A tryptophan in the N-terminal loop of the addiction module toxin RelE, from Desulfitobacteriaceae, is where loops from both chains of a designed antibody Fv converge. Structures and outcomes alike come from a structural model and, though likely, remain unverified by experiment.

The target is: MRFYKGWNIIKIKYKNKKIQKQCTDYCLAKKDFGVQVAEKLFSLIEFINNACNLNDVAVIPTHHLHPLHGARNGEFSLDLGRRLGWRLIVIPLNDEGNKWDTNDISIIYKSTSVILVLEVSNHYE

The starting design is: VH: QVQLVQSGAEVAKPGTSVKLSCKASGYPFKFPVMQWVKQRPGQGLEWIGTIALSRGATGYAQKFQGKATLTADKSSKTVYMHLSSLASEDSAVYYCARSLNINYMDFEYWGQGTSVTVSS VL: DIVMTQSHLSMSTSLGDPVSITCKASQDVEDYVAWYQQKPGQSPRRLIYSADLRTIGVPDRFTGSGAGTDFTFTISSVQAEDLAVYYCQQTLDMPFTFGGGTKLEIK

The predicted pose of the binder on its target:
């Protein structure tokens, strides 16, 4: 997708067609996740679409943006309502379209312009 | 459920202007991306322009620059299209539509259309 | 401007038969193509987005395929209620141009 003048965005890509459809069709998201999770998911995506970079997302405590570790290194979690127990799992991508080589969170949050959405999950890990 | 309700039919004289409205309801998200489309009788669909309420940004097809002006009232979730210097070729049905967001600009929901008739 | 070309202005088919409508973009639009159905006297309705994703509630007989410049919309078994004009649209770059439309007629 191209960026238009005055329309700076974080580009959002999806791991597969299933998650893409779930994150782009609100009626399907309600069917698959229930109304409360679907509202949180689409509100979070709306916030990301209006953010300058991931720092804007990270500074909101209820988003709880944080890195995952171990086998999930390079993946990041975002809360979809703390009492609901659901998460959005994403990979911030570097300019080459790959996971960042650095572990410096401030570089990743400031410099990421593309994220890959992996899943909407109620199971952490 | 998402609904887009457009203002009523207009009959106007050449050289005048009209202002059409489109009110969105039934969706909890704050900042819709709204689109406008023209369809002349027996003709296809023609994109006019976009207004993104979150950024206050507009974009127009070259053909409609100077002809159409898009504005919005965020508090009422209403967008407006002003058509100026009306001529016979402006007689058409005008649709508003809603896109999901700036990453997905296709037209998920459509209004019922507003007929504009320009006659002398 | 990106031109979207639907090669047939109209197509005539029998109930139960398959039909495919093609759309060609004048330049690479990736998968940023949607298909709309407009029944007589009605507003358009989105059936397919992102080239091959079906809007929820749209019957399985409607499918989309393609990427880049060549796109196809298929109805696997045409029903009487499928009488409509079908439009493709690209939304990669403004202006978000439509194809000219293909009218499906049922014999």
């Amino acid at each position: 997708m191209r960026f238009y003048k005055g329309w700076n965005i974080i580009k959002i890509k999806y791991k597969n067609k299933k998650i893409q459809k779930q994150c782009t069709d609100y009626c399907l998201a309600k069917k698959d996740f229930g109304v409360q999770v679907a509202e949180k998911l689409f509100s979070l995506i709306e916030f990301i679409n209006n953010a300058c970079n991931l720092n804007d997302v990270a500074v909101i405590p209820t988003h709880h943006l944080h890195p995952l570790h171990g086998a999930r290194n390079g993946e990041f979690s975002l809360d979809l309502g703390r009492r609901l127990g659901w998460r959005l799992i994403v990979i911030p991508l570097n300019d080459e379209g790959n996971k960042w080589d650095t572990n410096d969170i401030s570089i990743i949050y400031k410099s990421t312009s593309v994220i890959l959405v992996l899943e909407v999950s109620n199971h952490y890990e | 459920q998402v609904q887009l309700v457009q203002s009523g039919a207009e009959v106007a004289k050449p050289g005048t202007s009209v202002k059409l409205s489109c009110k969105a309801s039934g969706y909890p998200f704050k900042f819709p991306v709204m689109q406008w489309v023209k369809q002349r009788p027996g003709q296809g669909l023609e994109w006019i322009g976009t207004i993104a309420l979150s950024r206050g940004a507009t974009g127009y097809a070259q053909k409609f620059q100077g002809k159409a002006t898009l504005t919005a009232d965020k508090s009422s979730k209403t967008v407006y299209m002003h058509l100026s210097s009306l001529a016979s070729e402006d007689s058409a049905v005008y649709y508003c539509a809603r896109s999901l967001n700036i990453n997905y600009m296709d037209f998920e929901y459509w209004g019922q259309g507003t007929s504009v008739t320009v006659s002398s | 401007d990106i031109v979207m070309t639907q090669s047939h202005l109209s197509m005539s088919t029998s109930l139960g038969d398959p039909v495919s409508i093609t759309c060609k973009a004048s330049q690479d639009v990736e998968d940023y193509v949607a298909w709309y159905q407009q029944k007589p006297g009605q507003s358009p309705r989105r059936l397919i987005y992102s080239a091959d994703l079906r809007t929820i509630g749209v019957p399985d007989r409607f499918t989309g395929s393609g990427a880049g410049t060549d796109f196809t919309f298929t109805i696997s078994s045409v029903q009487a209620e499928d009488l409509a004009v079908y439009y493709c649209q690209q939304t990669l770059d403004m202006p978000f141009t439509f194809g000219g439309g293909t009218k499906l007629e049922i014999k």

HC and LC mark the antibody's heavy and light chains, each numbered sequentially, and unmarked residues belong to the target. Each candidate is compared with its parent, the best design so far.

The first candidate carries LC Leu53→Tyr in CDR-L2, where leucine rests against the helical residues Lys17 and Gln20. The mutation is predicted to impair binding. Tyrosine keeps both contacts and hydrogen-bonds to Gln20, but the distant backbone bond from HC Lys30 to Glu46 disappears. The larger ring may unsettle the wider fit.

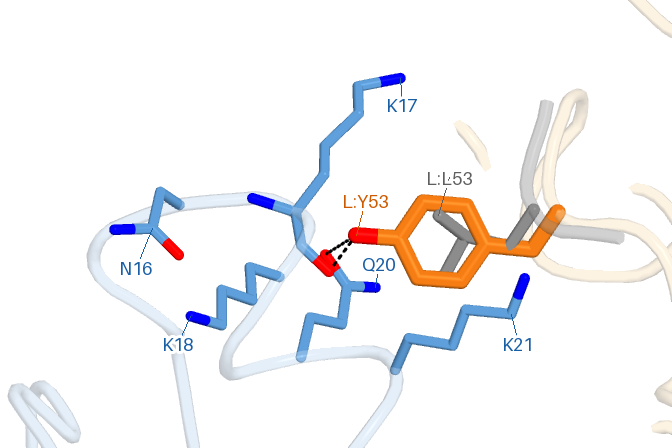
LC Leu53→Tyr beside Lys17 and Gln20, with the old side chain gray, the new one orange and target residues blue. In every panel, a dashed line is a polar contact in that particular model; some don't hold up in repeat predictions, and the text doesn't count them.

HC Asn103→Glu/LC Leu92→Val/LC Asp93→Phe/LC Phe96→Ile alters both CDR3 loops. The asparagine hydrogen-bonds to Ile10 and Asn49, all three LC residues contact Tyr4, and the aspartate pairs with Arg2. Predicted affinity is essentially unchanged. Those contacts vanish, but the glutamate meets Lys11 and LC Glu30 takes over the Arg2 salt bridge, suggesting compensation.

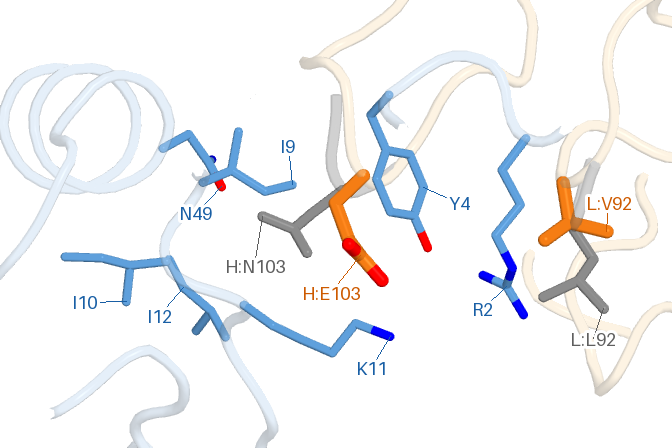
HC Asn103→Glu/LC Leu92→Val with Arg2, Tyr4, Lys11 and Asn49.

LC Asp31→Phe replaces a CDR-L1 residue with no lasting target contact. It is expected to reduce affinity sharply. No reliable bound arrangement emerges, so contacts cannot explain the loss.

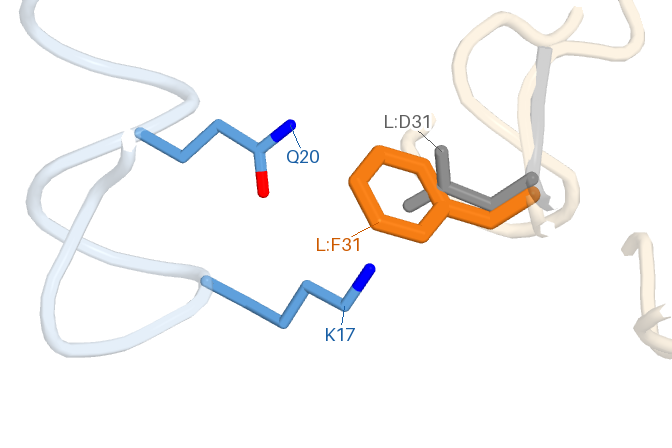
LC Asp31→Phe, overlaid on the parent's pose, near Lys17 and Gln20.

LC Leu92→Lys puts a charge where leucine touches Met1 and bonds through its backbone to Tyr4. Predicted binding holds steady. Lysine only grazes the target, so the leucine's contacts appear dispensable.

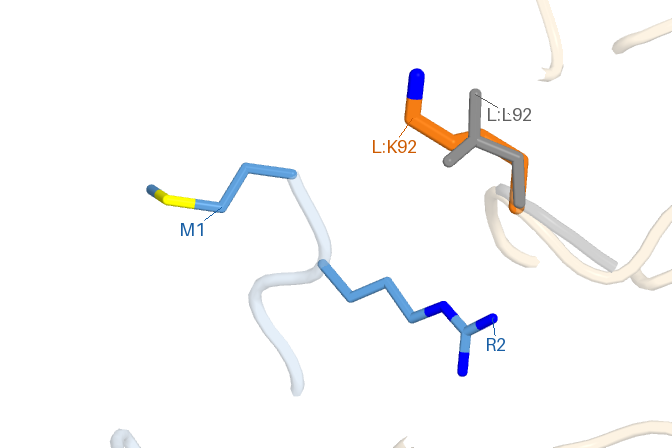
LC Leu92→Lys beside Met1 and Arg2.

HC Tyr109→Lys changes a CDR-H3 residue that merely brushes Cys27. Expected affinity stays about level. Lysine finds no stable partner, consistent with a peripheral position.

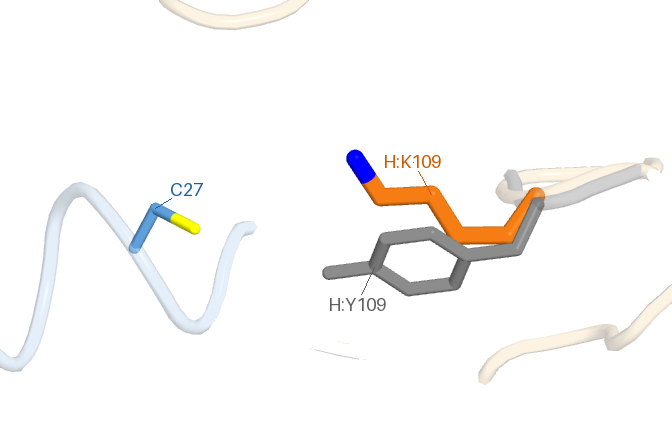
HC Tyr109→Lys near Cys27.

In the same loop, HC Leu100→Tyr enlarges a side chain lying against Thr24 and Phe42. This is predicted to impair binding. Tyrosine retains both neighbors and bonds to the Cys23 backbone, while contacts with Ser43 and Met1 are lost elsewhere. Accommodating the ring may cost more than the bond returns.

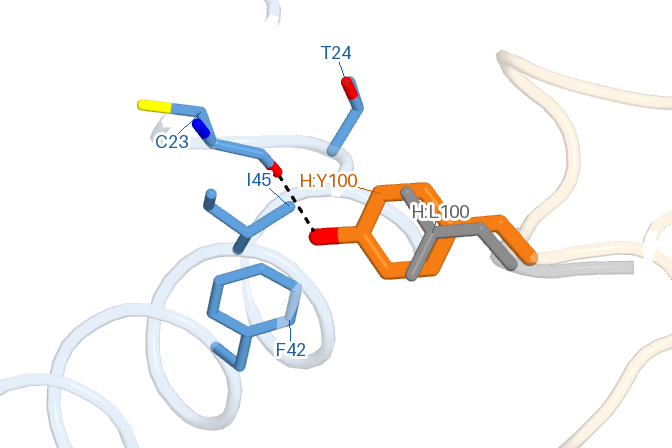
HC Leu100→Tyr among Cys23, Thr24, Phe42 and Ile45.

The next candidate is HC Phe29→Glu/HC Thr50→Tyr/HC Ile102→Met/LC Tyr49→Gln. The CDR-H1 phenylalanine nestles among Tyr26, Glu39, Phe42 and Ser43, the threonine and isoleucine touch Trp7, and the framework tyrosine hydrogen-bonds to Thr24. Together the mutations are expected to reduce affinity. The antibody shifts, and of the new residues only HC Tyr50 holds a contact, with Tyr4. Glutamate plausibly suits the aromatic patch beside Glu39 poorly, though its effect is not isolated.

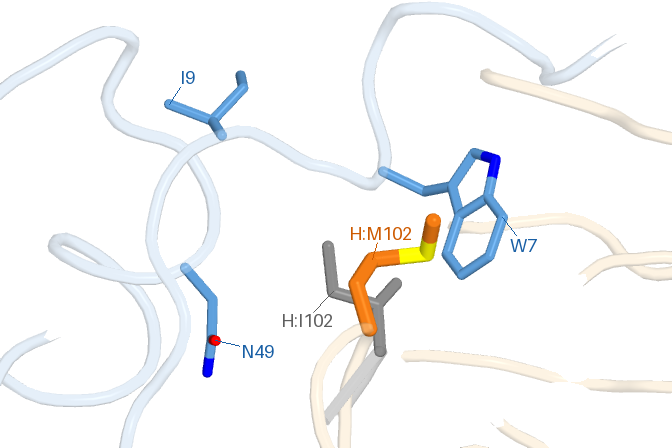
HC Ile102→Met with Trp7, Ile9 and Asn49.

In HC Ser54→Gly/LC Glu30→Ala/LC Tyr49→Phe/LC Phe96→Tyr, the original residues respectively bond to Asn50, skim Met1, bond to Thr24 and lean on Tyr4. The set is predicted to impair binding. LC Phe49 still touches Thr24, but both hydrogen bonds and the ring contact with Tyr4 are gone. The missing hydroxyls may contribute.

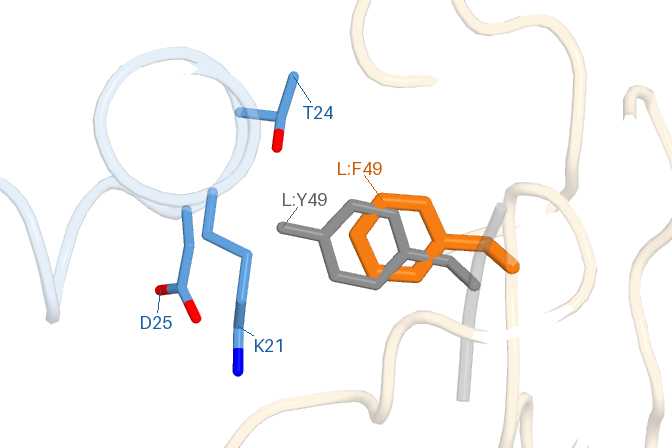
LC Tyr49→Phe beside Lys21, Thr24 and Asp25.

HC Phe29→Ile/HC Arg55→Ser/HC Asn103→Met/LC Phe96→Asn replaces partners of Phe42, Trp7, Asn49 and Tyr4, respectively. The combination is expected to reduce affinity greatly. The model cannot place the antibody with confidence, perhaps because several separate patches are disturbed at once.

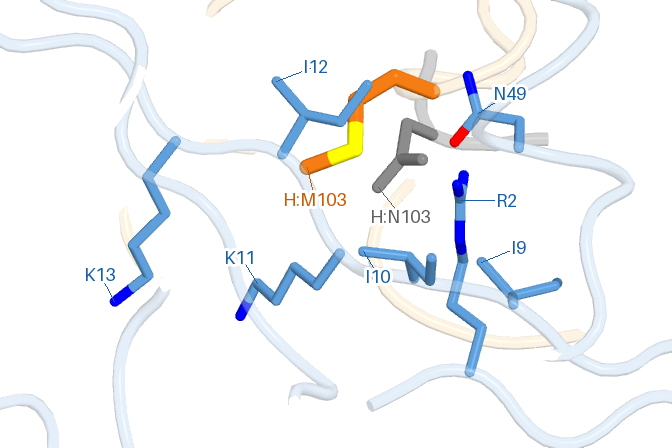
HC Asn103→Met with Ile10, Lys11, Ile12 and Asn49.

LC Ile56→Phe alters a CDR-L2 residue that lies against Asp25, Cys27 and Leu28. It is predicted to improve binding, and this candidate becomes the parent. Phenylalanine preserves a backbone bond to Asp25, covers Cys27 and Leu28, and reaches Lys31. Its broad ring probably matches the nonpolar surface of this helix, including the lysine's hydrocarbon stem.

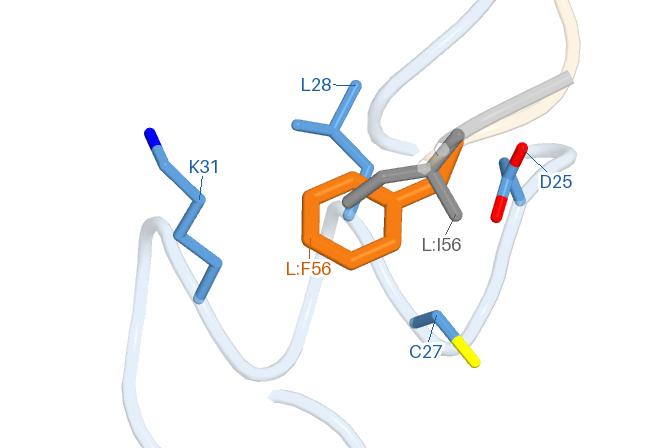
LC Ile56→Phe with Asp25, Cys27, Leu28 and Lys31.

HC Asn101→Tyr/LC Tyr32→Asn/LC Phe56→Leu/LC Leu92→Tyr replaces that ring, an asparagine touching Asn49, and two LC residues now making little or no contact. These changes are expected to reduce affinity. HC Tyr101 spreads over Phe42, Ile45 and Glu46, but LC Leu56 falls short of Lys31, one possible cause among several.

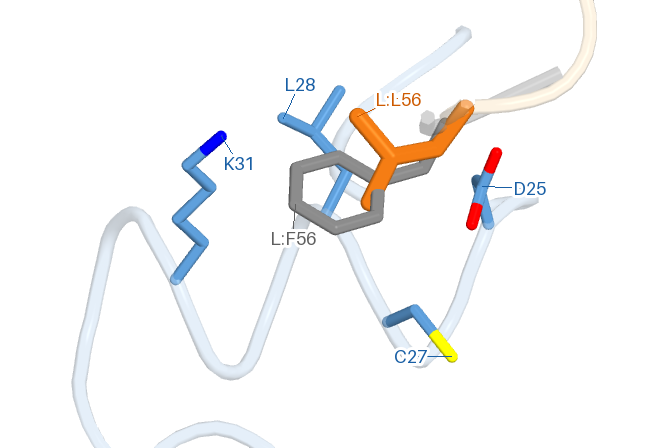
LC Phe56→Leu beside Cys27, Leu28 and Lys31.

HC Tyr27→Ser/HC Glu108→Lys/LC Arg54→Leu/LC Thr55→Tyr follows. The glutamate and arginine sit near like charges, Asp25 and Lys21, while the tyrosine and threonine graze Tyr26 and Asp25. The mutations are predicted to impair binding severely. Both repulsions disappear and LC Tyr55 meets Asp25, but HC Leu100 leaves Thr24 and HC Arg55 leaves Trp7. The contacts hardly explain so large a decline.

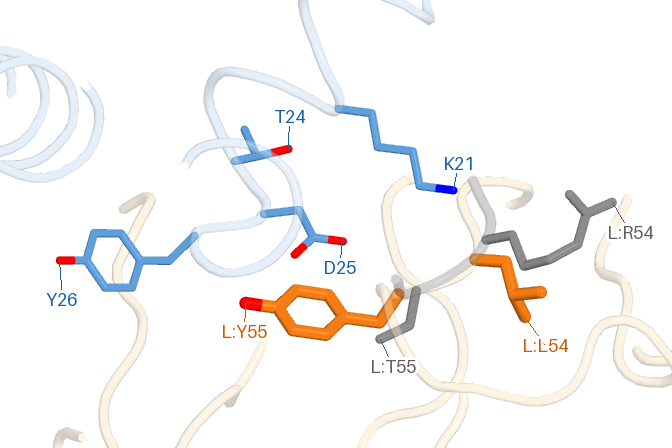
LC Arg54→Leu/LC Thr55→Tyr near Lys21, Thr24 and Asp25.

Consider HC Ser54→Gly/HC Ala57→Leu/HC Tyr104→Gln/LC Tyr32→Glu. The serine brushes Asn50, the alanine touches Phe3 and Trp7, HC Tyr104 contacts Tyr14, Gln20 and Thr24, and LC Tyr32 has no regular partner. This set is expected to enhance affinity, and all four mutations pass into the parent. Leucine rests on Trp7, glutamine keeps Thr24, and HC Arg55 gains a bond to the Asn8 backbone. CDR-H2 may settle more favorably, but no single mutation can take credit.

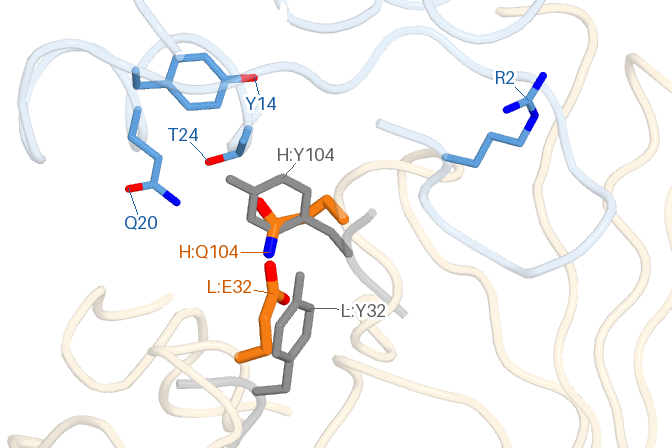
HC Tyr104→Gln/LC Tyr32→Glu with Arg2, Tyr14, Gln20 and Thr24.

LC Met94→Val shortens a CDR-L3 side chain lying on Tyr4 and Trp7. The mutation is predicted to improve binding and is carried forward. Valine contacts Met1 and Phe3 and makes a backbone-to-backbone hydrogen bond with Met1, while several HC contacts move from Trp7 to Phe3. A compact, branched residue may let the target's N-terminus approach more closely.

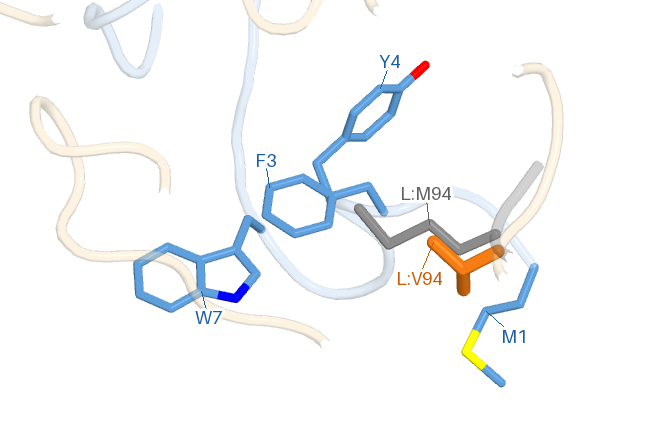
LC Met94→Val among Met1, Phe3, Tyr4 and Trp7.

HC Asn101→Leu makes a neighbor of Asn49 nonpolar. Little change in affinity is expected. Leucine adds Ile12 and Ile45, but HC Asn103 loses its bond to Ile10, possibly cancelling the gain.

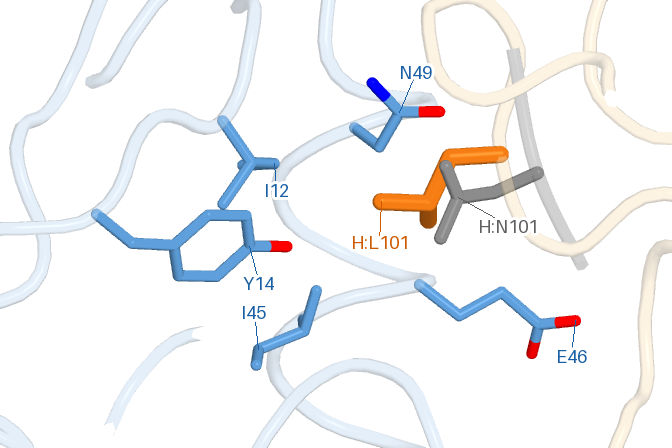
HC Asn101→Leu beside Ile12, Ile45 and Asn49.

HC Phe29→Tyr/HC Leu100→Tyr/HC Ile102→Phe/LC Phe56→Trp enlarges residues whose partners include Tyr26, Phe42, Ile9 and Lys31, respectively. The combination is predicted to impair binding, so the parent stands. The CDR-H3 rings gain contacts, but HC Tyr29 loses Tyr26 and LC Trp56 loses Lys31. Some of these sites may already be adequately filled.

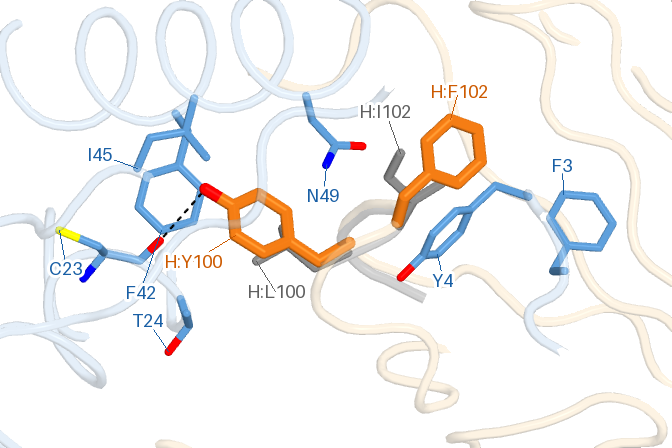
HC Ile102→Phe/HC Leu100→Tyr with Phe3, Tyr4, Cys23, Phe42 and Asn49.

The best design thus carries HC Ser54→Gly/HC Ala57→Leu/HC Tyr104→Gln/LC Tyr32→Glu/LC Ile56→Phe/LC Met94→Val. Its interface is modelled with confidence, and the mutations are expected to enhance affinity greatly over the start.

Its sequence is: VH: QVQLVQSGAEVAKPGTSVKLSCKASGYPFKFPVMQWVKQRPGQGLEWIGTIALGRGLTGYAQKFQGKATLTADKSSKTVYMHLSSLASEDSAVYYCARSLNINQMDFEYWGQGTSVTVSS VL: DIVMTQSHLSMSTSLGDPVSITCKASQDVEDEVAWYQQKPGQSPRRLIYSADLRTFGVPDRFTGSGAGTDFTFTISSVQAEDLAVYYCQQTLDVPFTFGGGTKLEIK

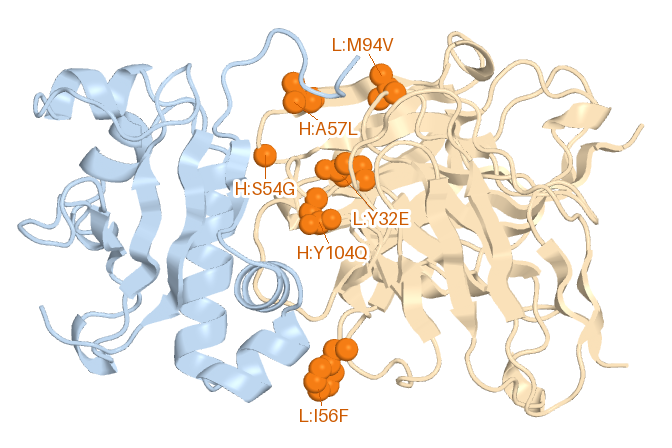
The whole final complex, with the target pale blue, the antibody pale orange and mutated side chains as orange spheres.

Against this target, the predictions favor nonpolar side chains of well-matched size. The clearest cases are phenylalanine at LC 56, spanning Cys27, Leu28 and Lys31, and valine at LC 94, against Met1 and Phe3. Leucine is preferred to tyrosine at LC 53 and HC 100. Combined mutations suggest, less firmly, keeping HC Phe29 against Tyr26 and Phe42, HC Leu57 against Phe3 and Trp7, and the LC Tyr49 hydroxyl on Thr24.

Polar contacts complete the modelled interface: acidic LC residues face Arg2 and Lys17, the CDR-H1 backbone bonds to Glu46, and HC Asn103 bonds to Ile10, Ile12 and Asn49. The predictions disfavor phenylalanine at LC 31, stripping several established contacts without compensation, and enlarging well-seated residues merely to add a hydrogen bond.